# Fitting a nanobody to a bacterial nucleotidyltransferase domain

The surface this nanobody covers is mostly helical, with leucines and alanines lying among a histidine and several acidic side chains. It belongs to a bacterial nucleotidyltransferase domain-containing protein. Every structure and binding outcome here is computed rather than measured.

Target sequence: MISDDIREELINGLREILSEKLDSIILYGSFARGDATSESDVDIALIINTSLNDDMRNAFLHWNALMDLKYEKVFSIVDIEREQIDKWGSVLPFYKNVKNEGIVLWKAA

Starting nanobody: EVQLVESGGGVVQPGGSLRLSCAASGFTVGDEWLYWYRQAAGIERELIASISDKGYTFYVKSVKGRFTISRDNSENTMYLQMNSLRAEDTGLYYCAKVDVYFDSGRNRYRPTKKYWGQGTLVTVSS

This is the structural model for those sequences.
């Protein structure tokens, strides 16, 4: 599991950058399974309602690098359009894993 | 040769303002990701603000709304405008350049080498 400080900062930062485009933030991979080591990436999937424009993507990439620097970890964050995970979520292995083992850190109301 | 020189530190009363400068040489300020850190006595340096090569800015919660990072490409200088200063803002302020590498396999930037200035002291006391 990730610390409460990291959890809070992920949620607050991503909501500020992505605002209404953000549907949910999902932890997956070794931290979600409980077998993470000190060298493990923090694997995050973002479910977004629509694709990000260039400005939002650049802001996100800059913020992502800041998180890495601050916490001395690798935050491996991918965005997935909601339509794609709805369409392919029971078929494609990656989407299936996110749905099956993912821990929802935050979800839009 | 990359060099960063901070200036503008001093003594100020709570609620006051200071503007810090970071004069750069060996690179173009507008092309890089640049950072302000601060270090209080007995504590590790903490990142407080950053500006990307495209002008996107980020601030930690404790300074957001009070501090503003900016740059002037004609002077090759980055600035930190600090308003509404508090006693807990006392510390040694560093500017930094962090080289980044775009990792196409992960579709993200990875920080690599850091370059530091010598620091400028800010003291907030009544």

Numbering runs sequentially along each chain, without an antibody scheme. Each replacement is made in the nanobody, on the best design so far.

## Design 1: Y109L

Problem: Does Y109L weaken or strengthen binding?

Solution: Neither; predicted binding is steady. In the binder's CDR3 loop, Tyr109 rests against target Leu61. The smaller leucine only grazes it, and binder Tyr56 loses a hydrogen bond to the backbone of target Asp55. Tyrosine stays.

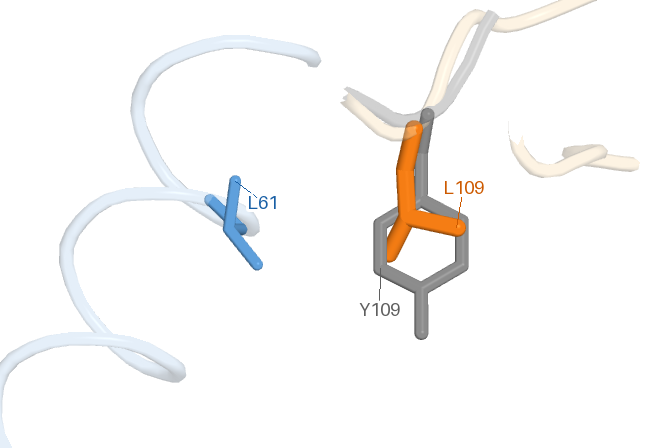
Y109L beside target Leu61, with the old side chain gray, the new one orange and the target blue. These views use one predicted model apiece and draw its polar contacts as dashes; the text follows the consensus of the predictions, so the two can differ.

## Design 2: N107S

Problem: Does N107S make the binder stick better?

Solution: No, modelled binding stays roughly where it was. Asparagine and serine, both small and polar, only brush target Leu61 from this CDR3 position. Asparagine stays.

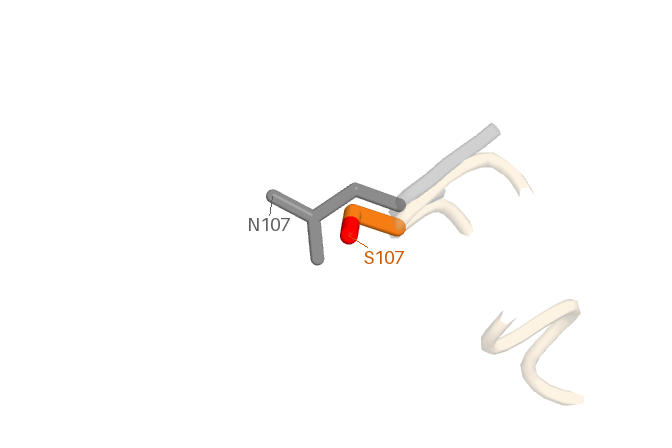
N107S, with no target residue near enough to draw.

## Design 3: F58K

Problem: Is binding stronger or weaker with F58K?

Solution: Weaker, by prediction. Phe58 in CDR2 lies against target Trp63 and Leu66, and the lysine variant cannot be placed reliably. A charge probably suits this greasy patch poorly, so phenylalanine stays.

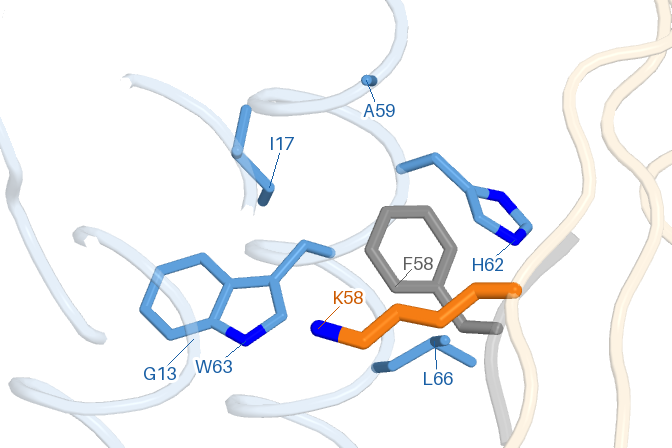
F58K with target Ile17, Ala59, His62, Trp63 and Leu66.

## Design 4: R108H

Problem: Does R108H disrupt association with the target?

Solution: No, computed association is about the same. Arg108 in CDR3 forms a salt bridge with target Asp68 and a hydrogen bond to the Phe75 backbone. Histidine instead meets target Asn64 and hydrogen-bonds to Asp68, apparently an even trade. Arginine stays.

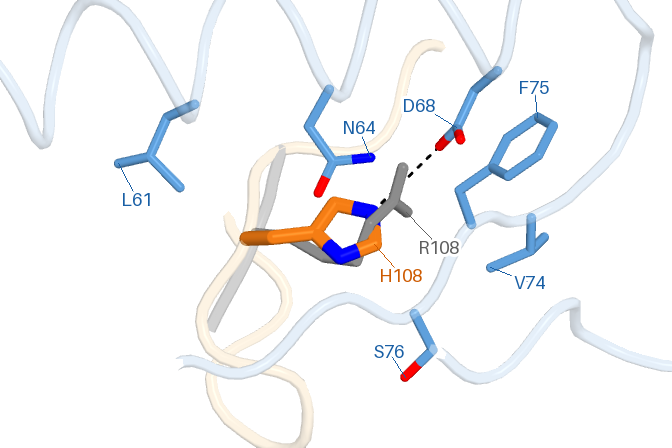
R108H near target Asn64, Asp68 and Phe75.

## Design 5: W33F+S50T

Problem: Can W33F+S50T out-bind the best design so far?

Solution: No, it is predicted to fall short. Trp33 in CDR1 covers target His62 and Ala65, while Ser50 in CDR2 hydrogen-bonds to His62 and touches target Leu66. The variant has no dependable pose and is dropped. The smaller ring, the added methyl group or both could be responsible.

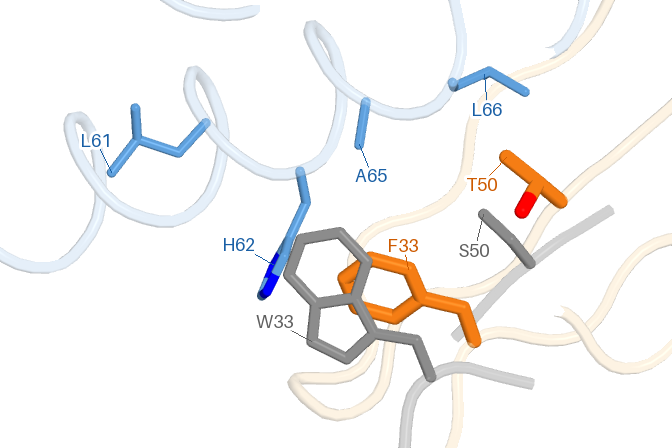
W33F+S50T with target Leu61, His62, Ala65 and Leu66.

## Design 6: R108K

Problem: Does R108K weaken or strengthen binding?

Solution: It greatly strengthens predicted binding and is carried forward. Lysine keeps the CDR3 salt bridge to target Asp68 but gives up the hydrogen bond to target Phe75. Binder Tyr35 and Ser50 also lose contact with target Leu66. Lysine's compact charged tip may fit better, but the contacts do not explain so large a gain.

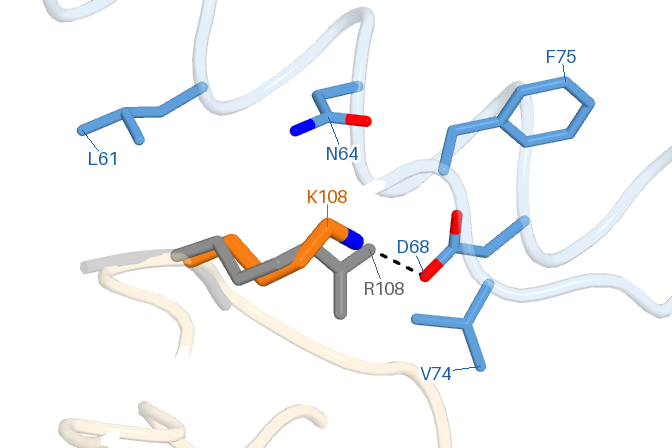
R108K near target Asp68, Val74 and Phe75.

## Design 7: K114D

Problem: Does K114D help the binder stick?

Solution: No, modelled binding is much worse. Lys114 in CDR3 only skims target Leu69, yet the aspartate variant finds no convincing pose and is discarded. A negative charge may be unwelcome near target Asp68.

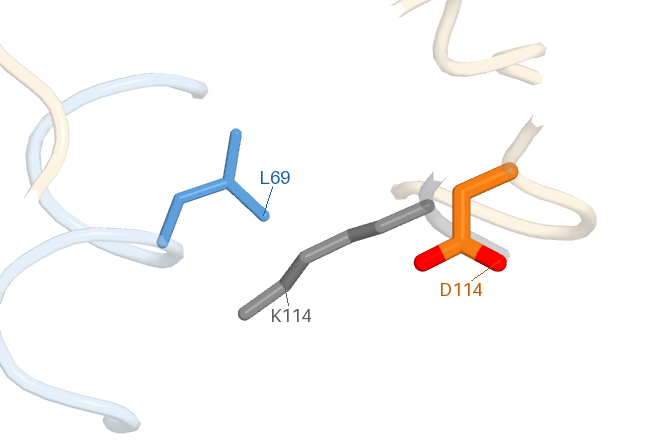
K114D beside target Leu69.

## Design 8: K108H+Y109W

Problem: Which word fits binding with K108H+Y109W, stronger or weaker?

Solution: Far weaker, in the prediction. In CDR3, Lys108 pairs with target Asp68 and Tyr109 leans on target Leu61. With mostly neutral histidine and bulkier tryptophan, no reliable complex emerges. Lost charge and crowding are both plausible causes, and neither replacement is kept.

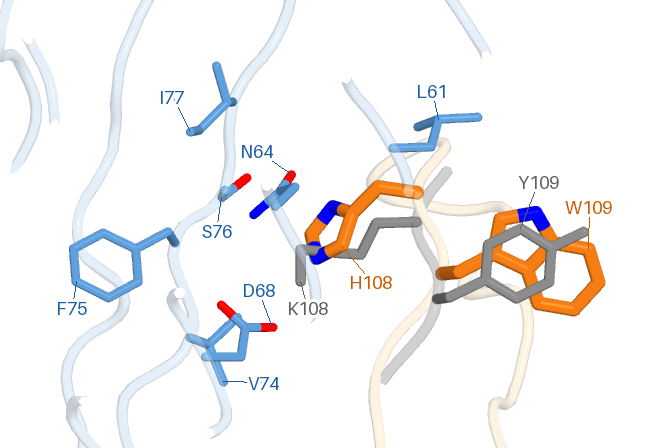
K108H+Y109W near target Leu61, Asn64, Asp68 and Val74.

## Design 9: R106P

Problem: Does R106P disrupt association?

Solution: Yes, predicted association suffers badly. Arg106 in CDR3 makes a salt bridge with target Asp41 and lies against Val74. Proline holds no lasting contact, and binder Pro111 leaves target Asp68, although binder Tyr35 regains target Leu66. Proline removes the charge and may also constrain the loop. Arginine stays.

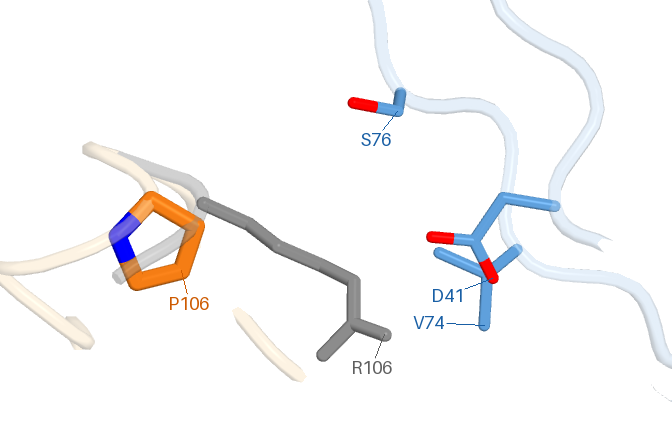
R106P with target Asp41, Val74 and Ser76.

## Design 10: I51T

Problem: Can I51T out-bind the best design so far?

Solution: No, the prediction is a tie. Ile51 in CDR2 hardly reaches target His62, and the more polar threonine does likewise. Binder Tyr56 gains contact with that histidine without evident benefit. Isoleucine stays.

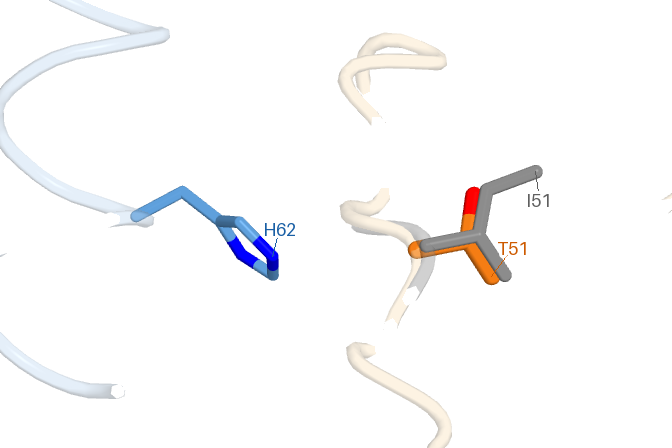
I51T beside target His62.

## Design 11: Y109L+R110F

Problem: Does Y109L+R110F weaken or strengthen binding?

Solution: It strengthens modelled binding, and both CDR3 replacements are carried forward. Leu109 nestles against target Leu61 and His62, where tyrosine met only Leu61. Phe110 settles on target Val74, where arginine merely brushed Asp68 and Val74.

The pose shifts too. Binder Trp33 leaves target Ala65 for Asn58 and Ala59 and gains a hydrogen bond to His62, while binder Ser50 loses its own. Binder Tyr35 releases target Leu69. Since Y109L alone ties in an earlier background, phenylalanine's hydrophobic contact may matter, but it is not tested separately.

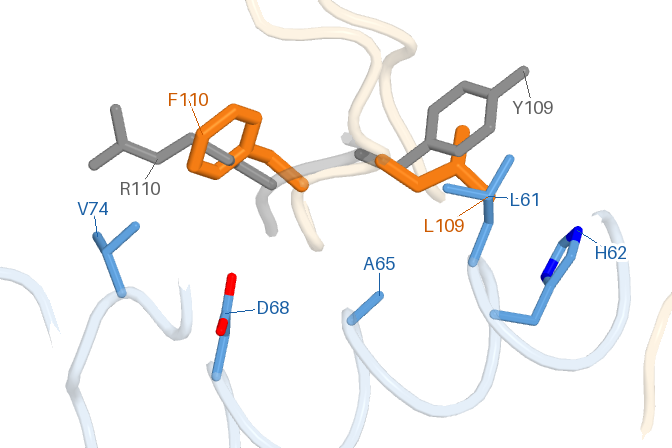
Y109L+R110F with target Leu61, His62, Asp68 and Val74.

## Design 12: V98Y+K114L

Problem: Does V98Y+K114L make the binder stick better?

Solution: No, computed binding is much worse. In CDR3, Val98 sits against target Leu66 and Leu69, and Lys114 now also rests on Leu69. The variant cannot be positioned with confidence and is dropped. Tyrosine may be too large for valine's space, though either replacement could contribute.

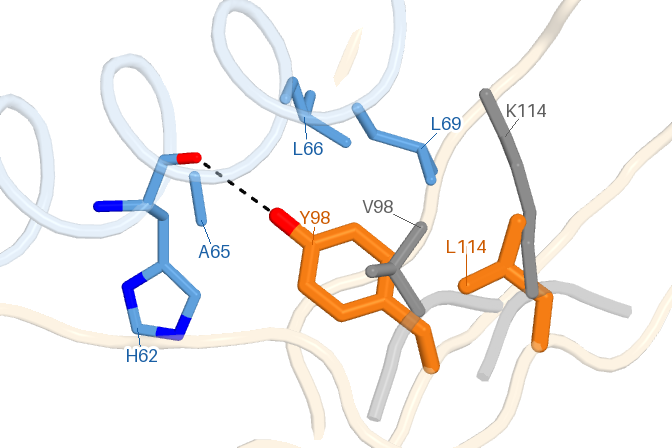
V98Y+K114L with target His62, Ala65, Leu66 and Leu69.

## Design 13: Y59H

Problem: Is binding stronger or weaker with Y59H?

Solution: Much weaker, by prediction. Tyr59 in CDR2 lightly touches target Glu16, whereas histidine keeps no consistent contact. Target Asp55 loses its salt bridge to binder Lys54 and its hydrogen bond to binder Tyr56, and binder Trp33 leaves target Ala59. Tyrosine may help position the loop, and it stays.

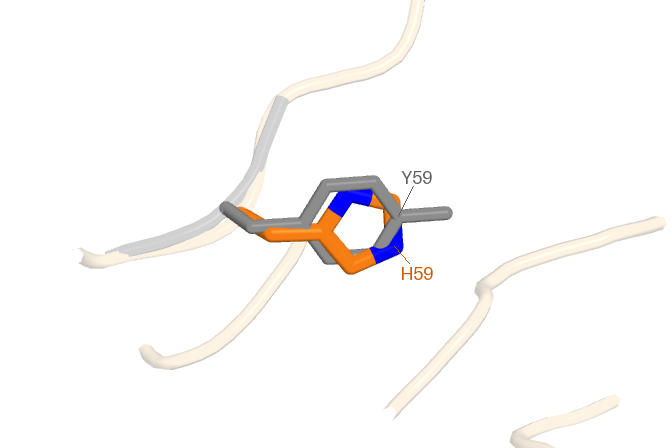
Y59H, with the old binder laid onto the new pose and no target residue near enough to draw.

## Design 14: L109D

Problem: Does L109D disrupt association?

Solution: Yes, severely in the prediction. Leu109 in CDR3 contacts target Leu61 and His62, and aspartate yields no trustworthy pose. Burying a charge against the target's leucine is probably costly, so the replacement is dropped.

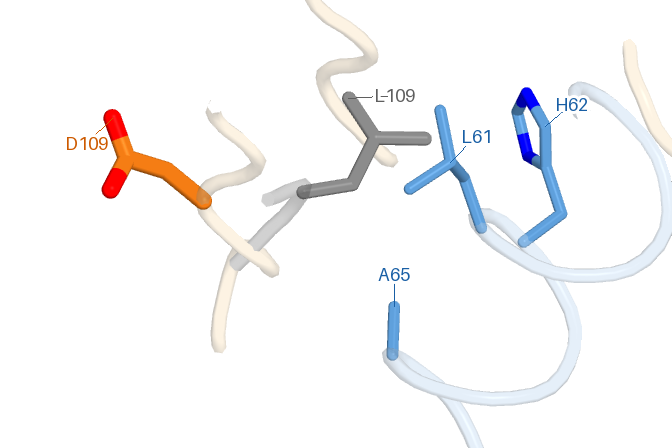
L109D laid onto the earlier design's pose, with target Leu61, His62 and Ala65.

## Design 15: V98L+L109S

Problem: Can V98L+L109S out-bind the best design so far?

Solution: No, it is predicted to fall far short. In CDR3, Leu98 keeps target Leu69 but loses Leu66, and Ser109 trades leucine's packing on target Leu61 and His62 for glancing contact with Leu61 and Ala65.

The pose moves, taking binder Trp33 from target Asn58, Ala59 and His62 to Leu61. Binder Ser52 and Lys54 pick up target His62 and Asn58, respectively. Thinner hydrophobic packing from either replacement may explain the loss, and neither is kept.

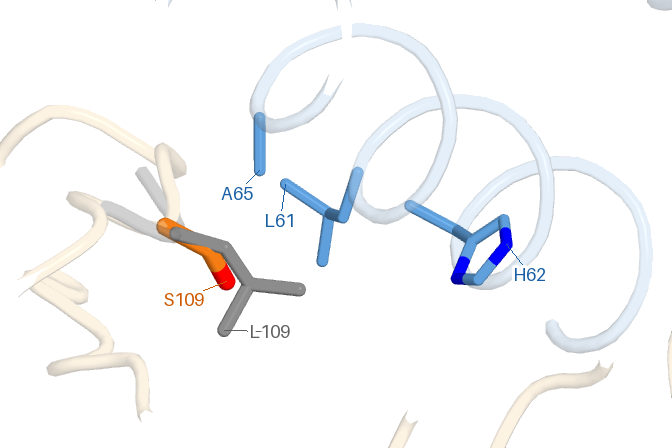
L109S with target Leu61, His62 and Ala65.

## Design 16: Y59N+N107M

Problem: Does Y59N+N107M weaken or strengthen binding?

Solution: It sharply weakens modelled binding and is discarded. Asn59 in CDR2 loses tyrosine's light touch on target Glu16, while Met107 in CDR3, like asparagine, only grazes target Leu61. Binder Tyr56 and Phe58 lose packing against target Asp55 and Ala59, respectively. The resemblance to Y59H points toward the missing tyrosine, without clearing methionine.

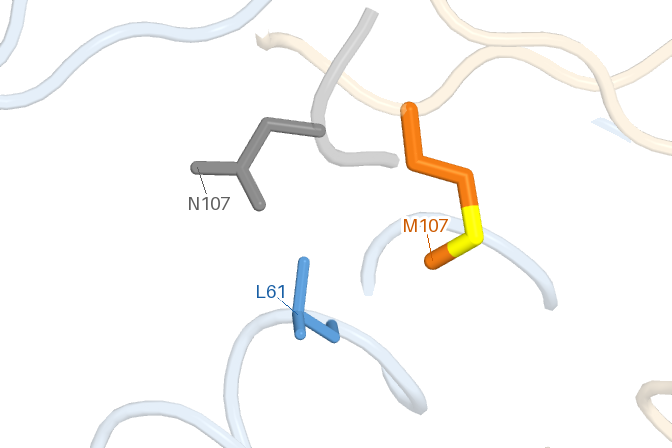
N107M beside target Leu61.

## Design 17: K114T

Problem: Does K114T help the binder stick?

Solution: Yes, predicted binding improves, and threonine is kept. It only skims target Leu69, where Lys114 in CDR3 rested, but binder Phe58 gains contact with target Glu16. These small changes do not clearly explain the gain. The result does suggest that K114D suffers from more than losing a positive charge.

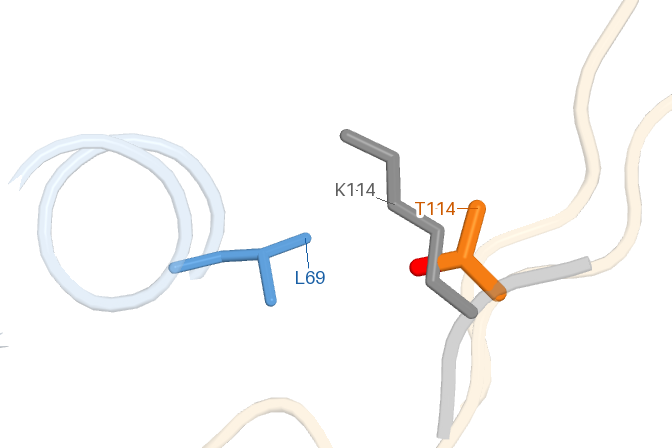
K114T beside target Leu69.

## The best design: R108K+Y109L+R110F+K114T

Design 17 is the overall best, with a confidently modelled interface and far better predicted binding than the start.

Final sequence: EVQLVESGGGVVQPGGSLRLSCAASGFTVGDEWLYWYRQAAGIERELIASISDKGYTFYVKSVKGRFTISRDNSENTMYLQMNSLRAEDTGLYYCAKVDVYFDSGRNKLFPTKTYWGQGTLVTVSS

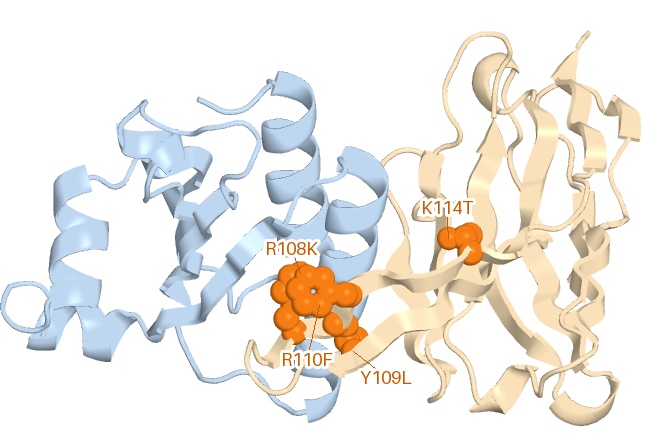
The final complex, with the target pale blue, the binder pale orange and the changed side chains as orange spheres.

## What this target wants from a binder

The predictions favor hydrophobic packing supported by complementary charges. In CDR3, that means lysine at 108 for target Asp68, leucine at 109 for target Leu61 and His62, and, alongside it, phenylalanine at 110 for target Val74. Binder Val98, Tyr35 and Leu47 cover target Leu66, while binder Pro111 meets target Ala65, Asp68 and Leu69. Small, neutral threonine is favored at binder position 114.

Aromatic side chains carry much of the rest: binder Trp33 on target Asn58, Ala59 and His62, and binder Phe58 on target Glu16, Ile17 and Ala59. Target Asp55 pairs with binder Lys54 and Tyr56, and target Glu16 with binder Lys64 and the backbone of Tyr59.

In the binder, the predictions argue against lysine at 58, aspartate at 109 or 114, proline at 106, and smaller polar substitutes for Tyr59. Shrinking Trp33 or enlarging Val98 also looks risky, though that evidence comes only from paired replacements.